A binder at this site on the VAC14-like protein of flowering plants (Mesangiospermae) faced a mixed chemical problem. Across the target's helices and loops, greasy side chains that favor burial lay among charged and polar groups that give up water reluctantly. The binder was a nanobody of 125 residues.

The target sequence was: MADAFTALPAAVLRNLADKLYEKRKNAALEVEGIVKQLTVAGDHDKISAVIKLLVHDFTYSSQANHRKGGLIGLAAATVGLSSEASQHLEVCI

The starting nanobody was: QVQLVESGGGVVQPGRSLRLSCAASGSILRPLTMGWYRQAPGKQRELVASISADGLYTNYADSVKGRFTISRDNSKNTMYLQMNSLKPEDTAVYYCYAYIFIELDDGDTDVDQYWGQGTQVTVSS

Folding the sequences together gives this model.
């Protein structure tokens, strides 16, 4: 089974593509927490799979809300990777 | 509702080629990552190849690199696996899988994992 989709709950994936910014933002915060957990666990394969999913299934989507979700999700994943609670990185394109 | 339907399996001699297809059908849907797993009798299911929604990121098992090529046609919601230089160890049931966004009647979307029923590939002299 592909691990990327087992690392992110279906509800998180759904909300990352939501038309409402607040749902996309809350889903991105969940992505940050999940990536932090994976970083602590040293599960680099799942982290890589999560990043590739956010890039290729969301950010490069033909659907605008999917692209927006991908970008905020990637920014959140970057924060999760750093393991620094005070560090925030927002990606605006 | 949403179905993944494989086709293209069969019995071929070593060194020959087959092309598998997997078509997603159903409601208004947007497939994300799609891929192929295979399972030989008495063995664990293994990933063969996967392809991202945009078609730009592919992944292959080491055992099939250089011989198999995954592709997709998003206008038809169909993915393909071109299997060249087939070997007896490629004999298995091949299953397609996909994560798919579907649009619900109330305008919301949902996402779930879907599997096909499998298509048999037999490589034998």
């Amino acid at each position: 089974m592909a691990d990327a989709f087992t690392a992110l709950p279906a509800a998180v994936l759904r909300n990352l593509a939501d038309k409402l910014y607040e749902k996309r933002k809350n889903a991105a915060l969940e992505v940050e927490g999940i990536v932090k957990q994976l970083t602590v666990a040293g599960d680099h394969d799942k982290i890589s799979a999560v990043i590739k999913l956010l890039v290729h299934d969301f950010t490069y989507s033909s659907q605008a809300n999917h692209r927006k979700g991908g970008l905020i999700g990637l920014a959140a994943a970057t924060v999760g990777l750093s393991s620094e609670a005070s560090q925030h990185l927002e990606v605006c394109i | 509702q949403v179905q993944l339907v494989e086709s293209g399996g069969g019995v071929v001699q070593p060194g020959r080629s087959l092309r598998l297809s997997c078509a997603a059908s159903g409601s208004i849907l947007r497939p994300l990552t799609m891929g192929w797993y295979r399972q030989a009798p008495g063995k664990q299911r293994e990933l063969v190849a996967s392809i991202s929604a945009d078609g730009l990121y592919t992944n292959y098992a080491d055992s099939v690199k250089g011989r198999f090529t995954i592709s997709r046609d998003n206008s038809k919601n169909t993915m393909y696996l071109q299997m060249n230089s087939l070997k007896p160890e490629d004999t298995a049931v091949y299953y397609c899988y996909a994560y798919i966004f579907i649009e619900l009647d109330d305008g919301d979307t949902d996402v779930d994992q879907y599997w096909g029923q499998g298509t048999q590939v037999t490589v034998s002299s």

All structures and binding effects here were computed, and none was measured. At each step a script made one change to the working design, meaning the best so far, and only improvements were carried forward. Changed residues always belong to the binder, and numbering runs sequentially along each chain, with no antibody scheme.

The first step changed Arg30 to Lys in CDR1, and predicted affinity held steady. Both side chains are positive, but neither design could be placed reliably on the target, so the comparison said little about chemistry. Arg30 stayed.

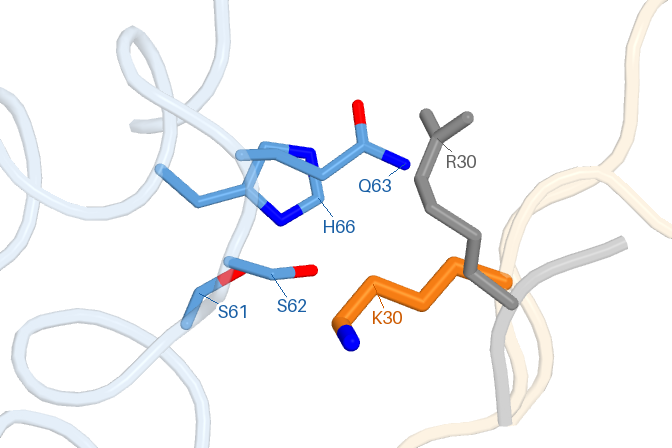
Arg30 to Lys near target Ser61, Ser62, Gln63 and His66, with the old side chain gray, the new one orange and target residues blue. The close-ups each come from a single predicted structure, whose polar contacts are dashed; the description keeps to bonds found in a majority of the models.

After Val111 to Phe in CDR3, modelled binding moved sharply upward. The previously uncertain complex took on a defined arrangement, with the new ring against target Phe5, Ala10, Leu13 and Arg14. A longer hydrophobic side chain probably reached a patch that valine could not cover. Phe111 entered the working design.

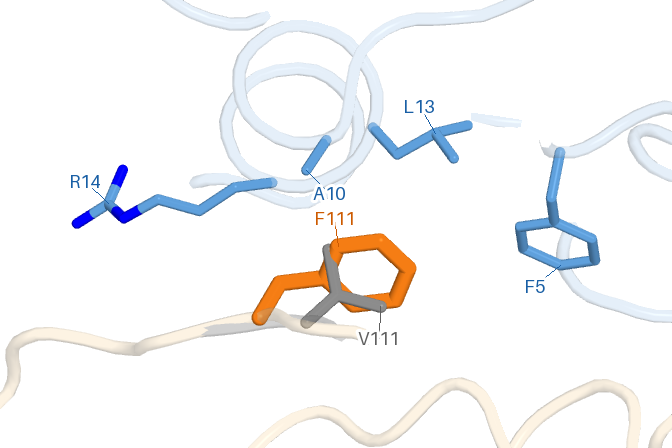
Val111 to Phe, with target Phe5, Ala10, Leu13 and Arg14.

Ala53 to Gly, in CDR2, yielded a looser predicted binder. The backbone hydrogen bond to target Asp57 survived, but alanine's packing against that residue disappeared, suggesting that even a methyl group mattered here.

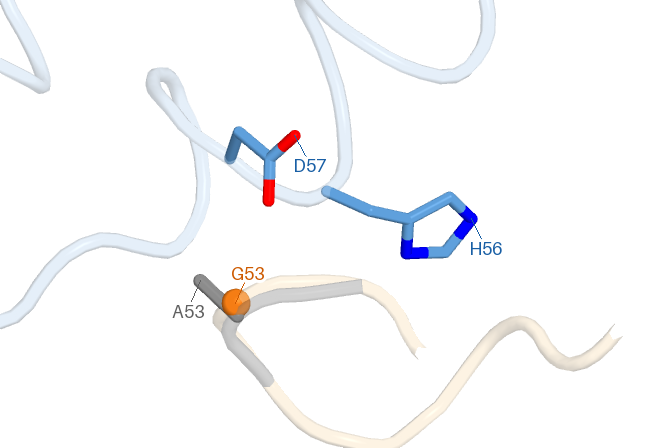
Ala53 to Gly, with target His56 and Asp57.

The Thr109 to Tyr change in CDR3 hurt computed binding. Threonine's backbone had hydrogen-bonded to target Arg14, whereas tyrosine only grazed it. The bulky ring may have nudged the backbone out of position.

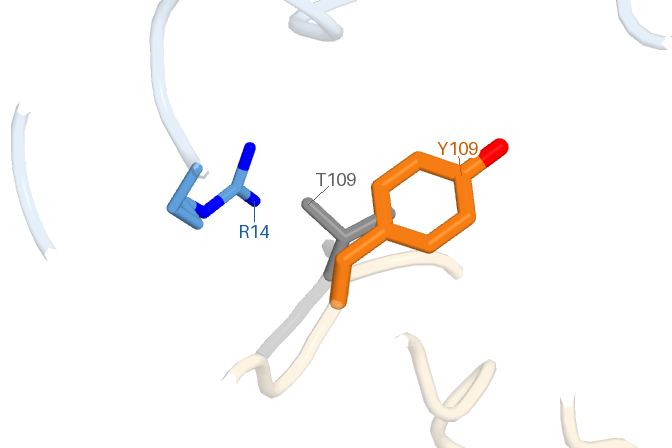
Thr109 to Tyr, with target Arg14.

The predicted outcome of Ser50 to Lys in CDR2 was essentially no change. Serine had brushed target Met1, and lysine also skimmed Ala2 and Asp3 without forming a salt bridge. Ser50 was retained.

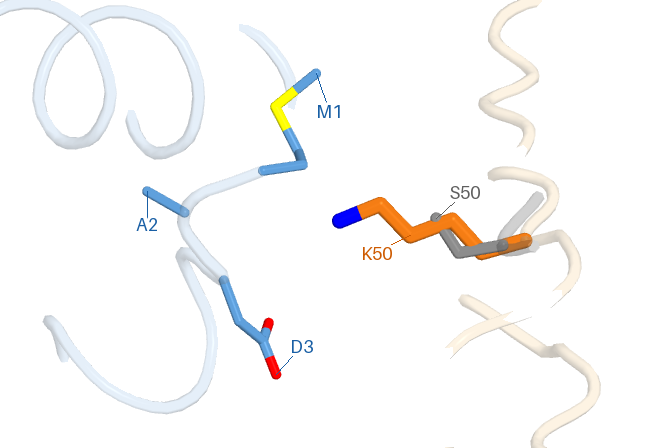
Ser50 to Lys, with target Met1, Ala2 and Asp3.

For the Asp54 to Asn variant in CDR2, predicted affinity declined. Both residues lay against target His56 and hydrogen-bonded to it, so the contacts did not explain the loss. The two are similar in shape, leaving the missing negative charge as a possible cause.

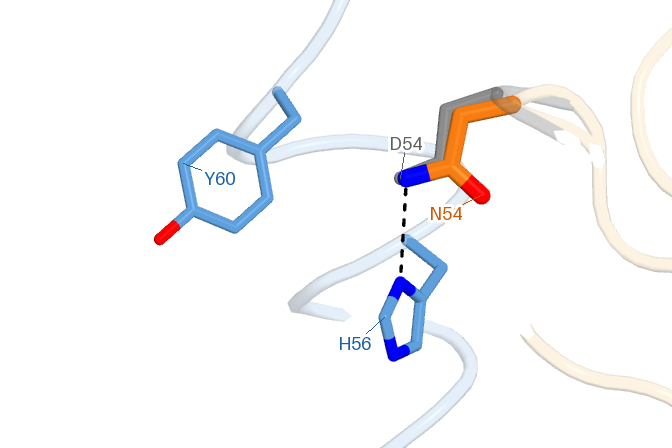
Asp54 to Asn, with target His56 and Tyr60.

Modelled binding after Ala53 to Ser moved downward. Serine kept the backbone bond to target Asp57 and added hydrogen bonds to Asp57 and the target's His56 backbone, while binder Leu56 settled against His56. Alanine's packing on Asp57 was lost, however, and the new bonds perhaps failed to repay the cost of taking a hydroxyl out of water.

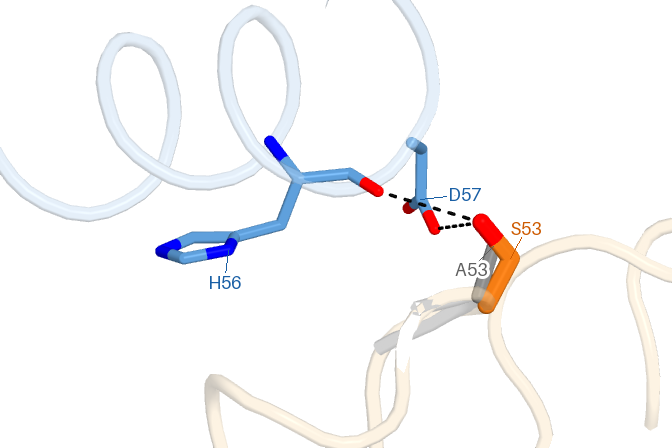
Ala53 to Ser, with target His56 and Asp57.

Tyr57 to His, in CDR2, gave a binder expected to hold less tightly. Either ring rested on target Lys52 and His56, so no lost contact accounted for it. Histidine's smaller, more polar ring may have covered them less well.

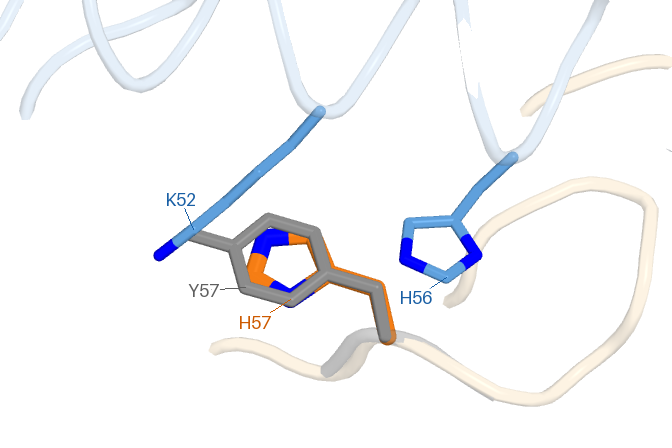
Tyr57 to His, with target Lys52 and His56.

Changing Thr33 to Ile in CDR1 hurt predicted binding badly. Threonine had done two jobs, lying against target Phe5 and offering a side-chain hydrogen bond to target Asp57. Isoleucine still met Phe5 but bonded to Asp57 only through its backbone, which likely deprived the carboxylate of a valuable hydroxyl partner.

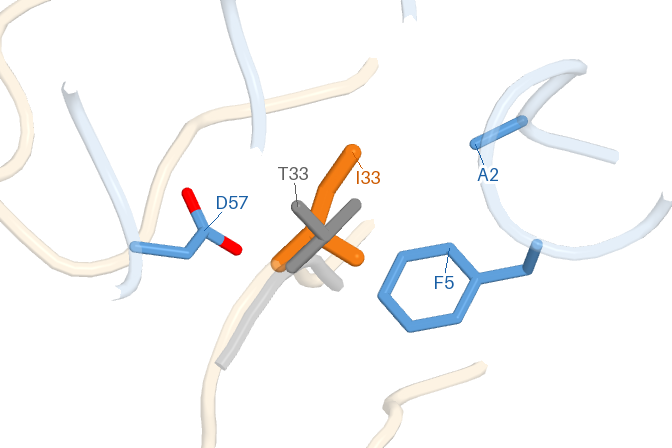
Thr33 to Ile, with target Ala2, Phe5 and Asp57.

The computed outcome of Tyr57 to Phe was about even, and tyrosine stayed. Phenylalanine preserved the packing against target Lys52 and His56. Taken with the histidine result, this suggested that the six-membered ring mattered more than its hydroxyl.

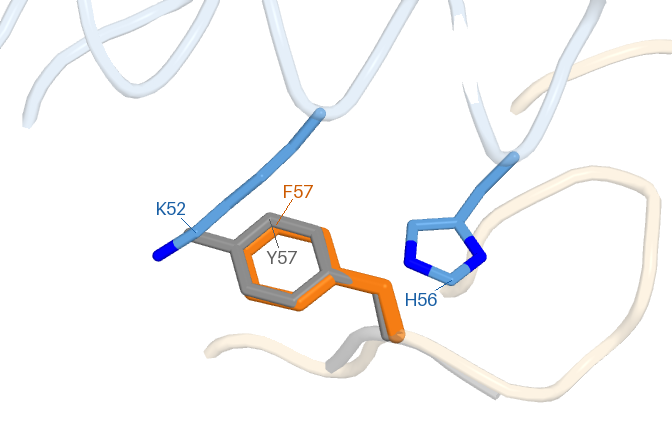
Tyr57 to Phe, with target Lys52 and His56.

With Ala53 to Leu, predicted affinity held steady. Leucine kept both the backbone bond and the packing at target Asp57, and also reached target Ser61. There was evidently room for a longer nonpolar side chain but no clear reward, so alanine remained.

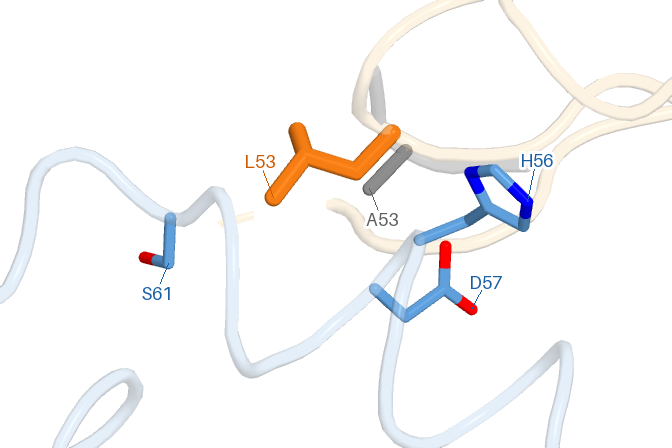
Ala53 to Leu, with target His56, Asp57 and Ser61.

After Tyr99 to Arg in CDR3, modelled binding rose. Tyrosine had simply leaned on target Phe5, while arginine also hydrogen-bonded to its backbone, a natural job for a long side chain rich in donors. Elsewhere, binder Arg30 left target Gln63 for Ser61 and gained hydrogen bonds to target His66 and the Asp57 backbone, while binder Phe111 lost its packing on Phe5. The benefit may therefore have been spread across the interface. Arg99 joined Phe111 in the working design.

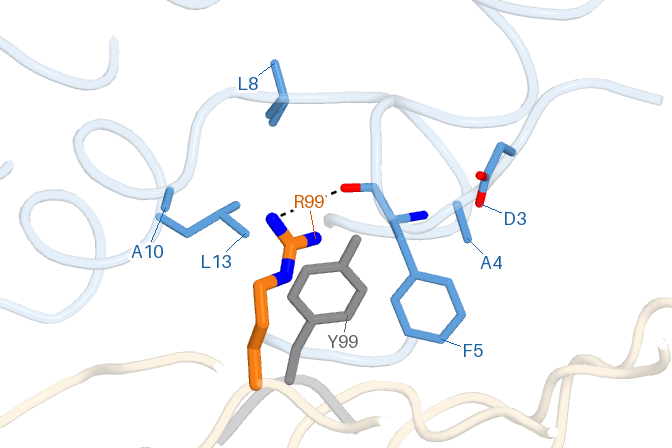
Tyr99 to Arg, with target Phe5, Leu8, Ala10 and their neighbors.

Ala53 to Gly, applied to this updated design, yielded a far looser predicted binder. Again the backbone bond to target Asp57 remained and the packing vanished. Binder Arg99 picked up target Leu13, but binder Arg30 lost its bond to the Asp57 backbone, which may explain the heavier penalty this time.

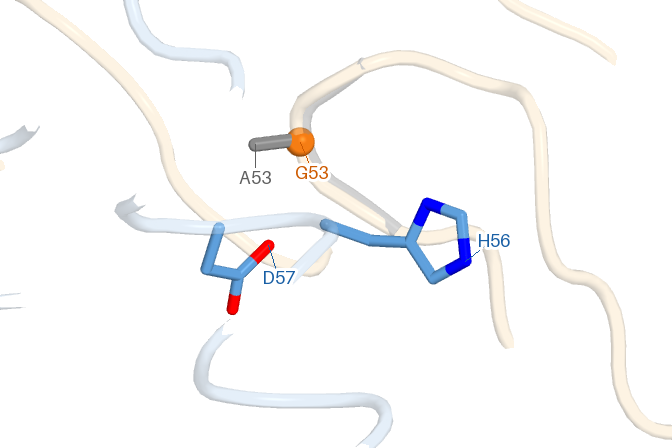
Ala53 to Gly in the Arg99 design, with target His56 and Asp57.

The Ala53 to Asp change greatly hurt computed binding. Its contacts with target Asp57 persisted, although binder Arg30 stopped packing against target Ser61. Repulsion between two neighboring carboxylates was the likely problem.

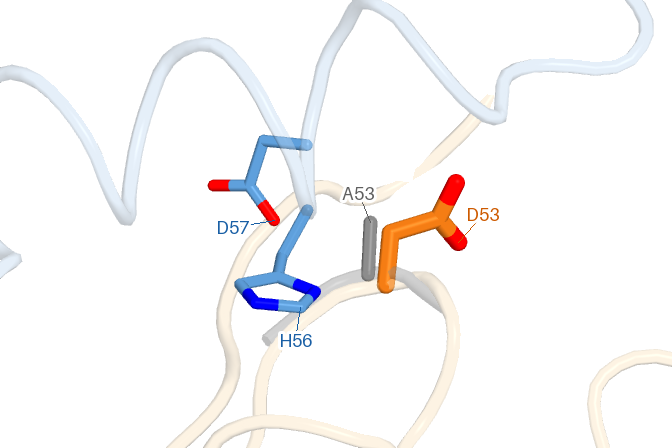
Ala53 to Asp, with target His56 and Asp57.

The predicted outcome of Ala53 to Val was a large loss. Valine kept alanine's contacts with target Asp57, and binder Arg99 gained a bond to the target's Leu8 backbone. But binder Asp54 lost its backbone-to-backbone bond with target His56 and its packing on Tyr60, and binder Arg30 no longer rested on target Ser61. Since leucine had been tolerated, albeit before Arg99 arrived, branching next to the backbone seemed a likelier cause than size.

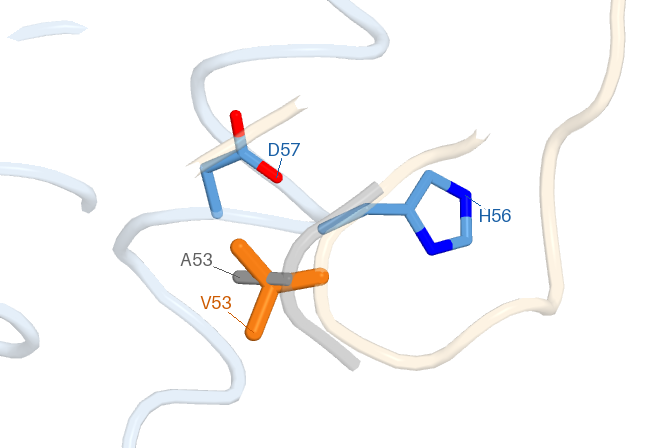
Ala53 to Val, with target His56 and Asp57.

For Leu32 to Gly in CDR1, predicted affinity fell steeply. Leucine had nestled against target Asp57 and Phe58, while glycine scarcely reached Asp57. Packing also lapsed between binder Arg30 and target Ser61, and between binder Phe101 and target Arg14, as though leucine had braced the surrounding loops.

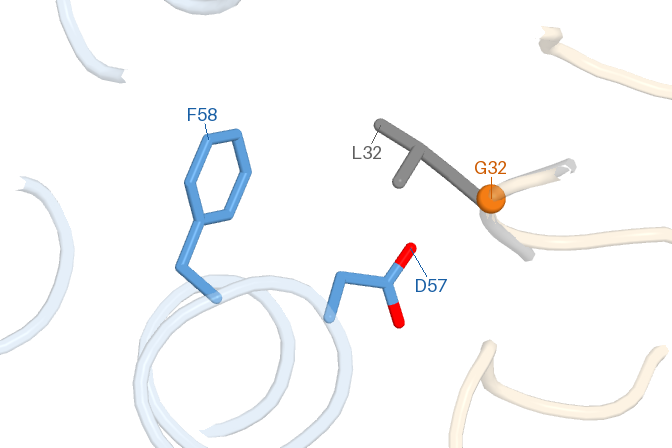
Leu32 to Gly, with target Asp57 and Phe58.

Modelled binding after Arg30 to Leu dropped sharply. Arginine had lain against target Ser61 and hydrogen-bonded to target His66 and the Asp57 backbone. Leucine's side chain cannot make such bonds, a plausible cause, though the new complex was too uncertain for its contacts to be read.

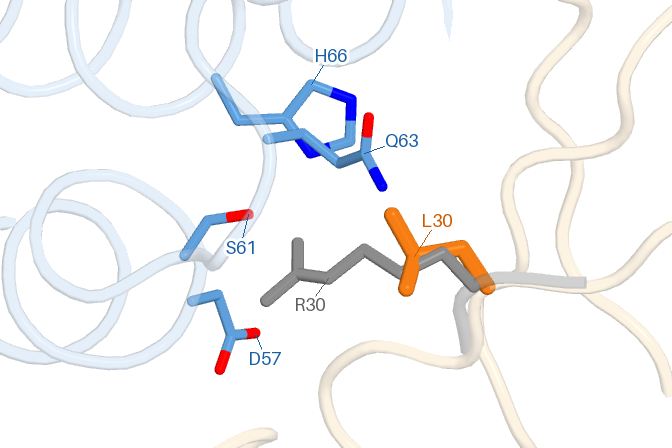
Arg30 to Leu, with target Asp57, Ser61, Gln63 and His66.

Phe111 to Leu yielded a tighter predicted binder. Leucine gave up target Ala10 but stayed against Leu13 and Arg14. Meanwhile binder Arg99 gained a hydrogen bond to the target's Leu8 backbone, and binder Arg30 packed against target His66. Leucine may have offered more reach than valine with less crowding than phenylalanine, and it was carried forward.

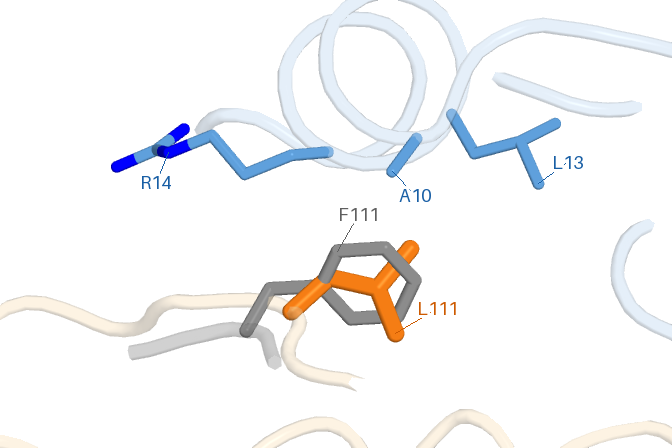
Phe111 to Leu, with target Ala10, Leu13 and Arg14.

Changing Arg99 to Tyr, the original residue, severely hurt predicted binding. Arginine had bonded to the backbone of target Phe5 and Leu8 and touched Ala10, whereas tyrosine merely rested on Phe5. The nanobody shifted, and its Arg30 returned to target Gln63, losing its hold on Ser61 and the Asp57 backbone. This supported the idea that Arg99 helped position the whole binder.

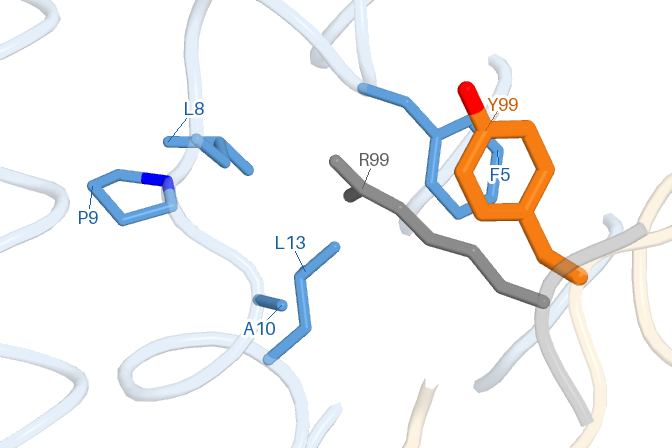
Arg99 to Tyr, with target Phe5, Leu8, Pro9, Ala10 and Leu13.

The best design overall differed from the start by Tyr99 to Arg and Val111 to Leu. It was predicted to bind far better than the starting nanobody, through a confidently modelled interface.

Its sequence was: QVQLVESGGGVVQPGRSLRLSCAASGSILRPLTMGWYRQAPGKQRELVASISADGLYTNYADSVKGRFTISRDNSKNTMYLQMNSLKPEDTAVYYCYARIFIELDDGDTDLDQYWGQGTQVTVSS

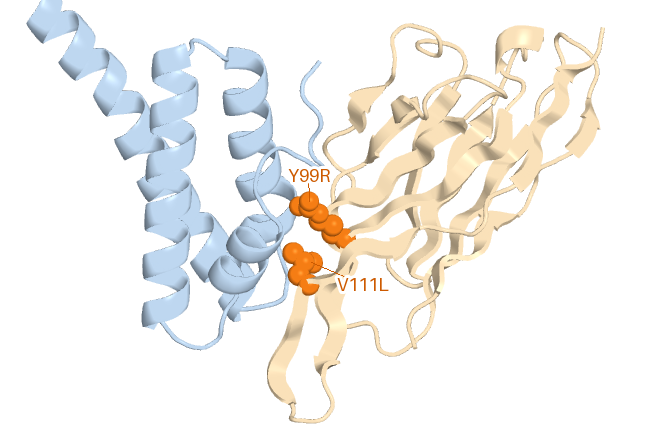
The final complex, with the target pale blue, the binder pale orange, and the changed side chains, Arg99 and Leu111, as orange spheres.

For the target's N-terminal region, the predictions favored a hydrophobic side chain at binder position 111 against target Leu13 and Arg14, with leucine ahead of phenylalanine and both well ahead of valine. They also favored arginine at 99, donating hydrogen bonds to the target backbone at Phe5 and Leu8. Tyrosine was best avoided at both 99 and 109.

Around target His56 and Asp57, the predictions favored a binder with arginine's hydrogen bonds at 30, leucine's bulk at 32, threonine's hydroxyl at 33, aspartate at 54, and tyrosine or phenylalanine at 57. Binder position 53 did best with a nonpolar side chain unbranched at its first carbon, with alanine sufficient and glycine, serine, aspartate and valine all disfavored. The main things to avoid were stripping packed side chains down to glycine, replacing hydrogen-bonding side chains with greasy ones, and putting a negative charge against target Asp57.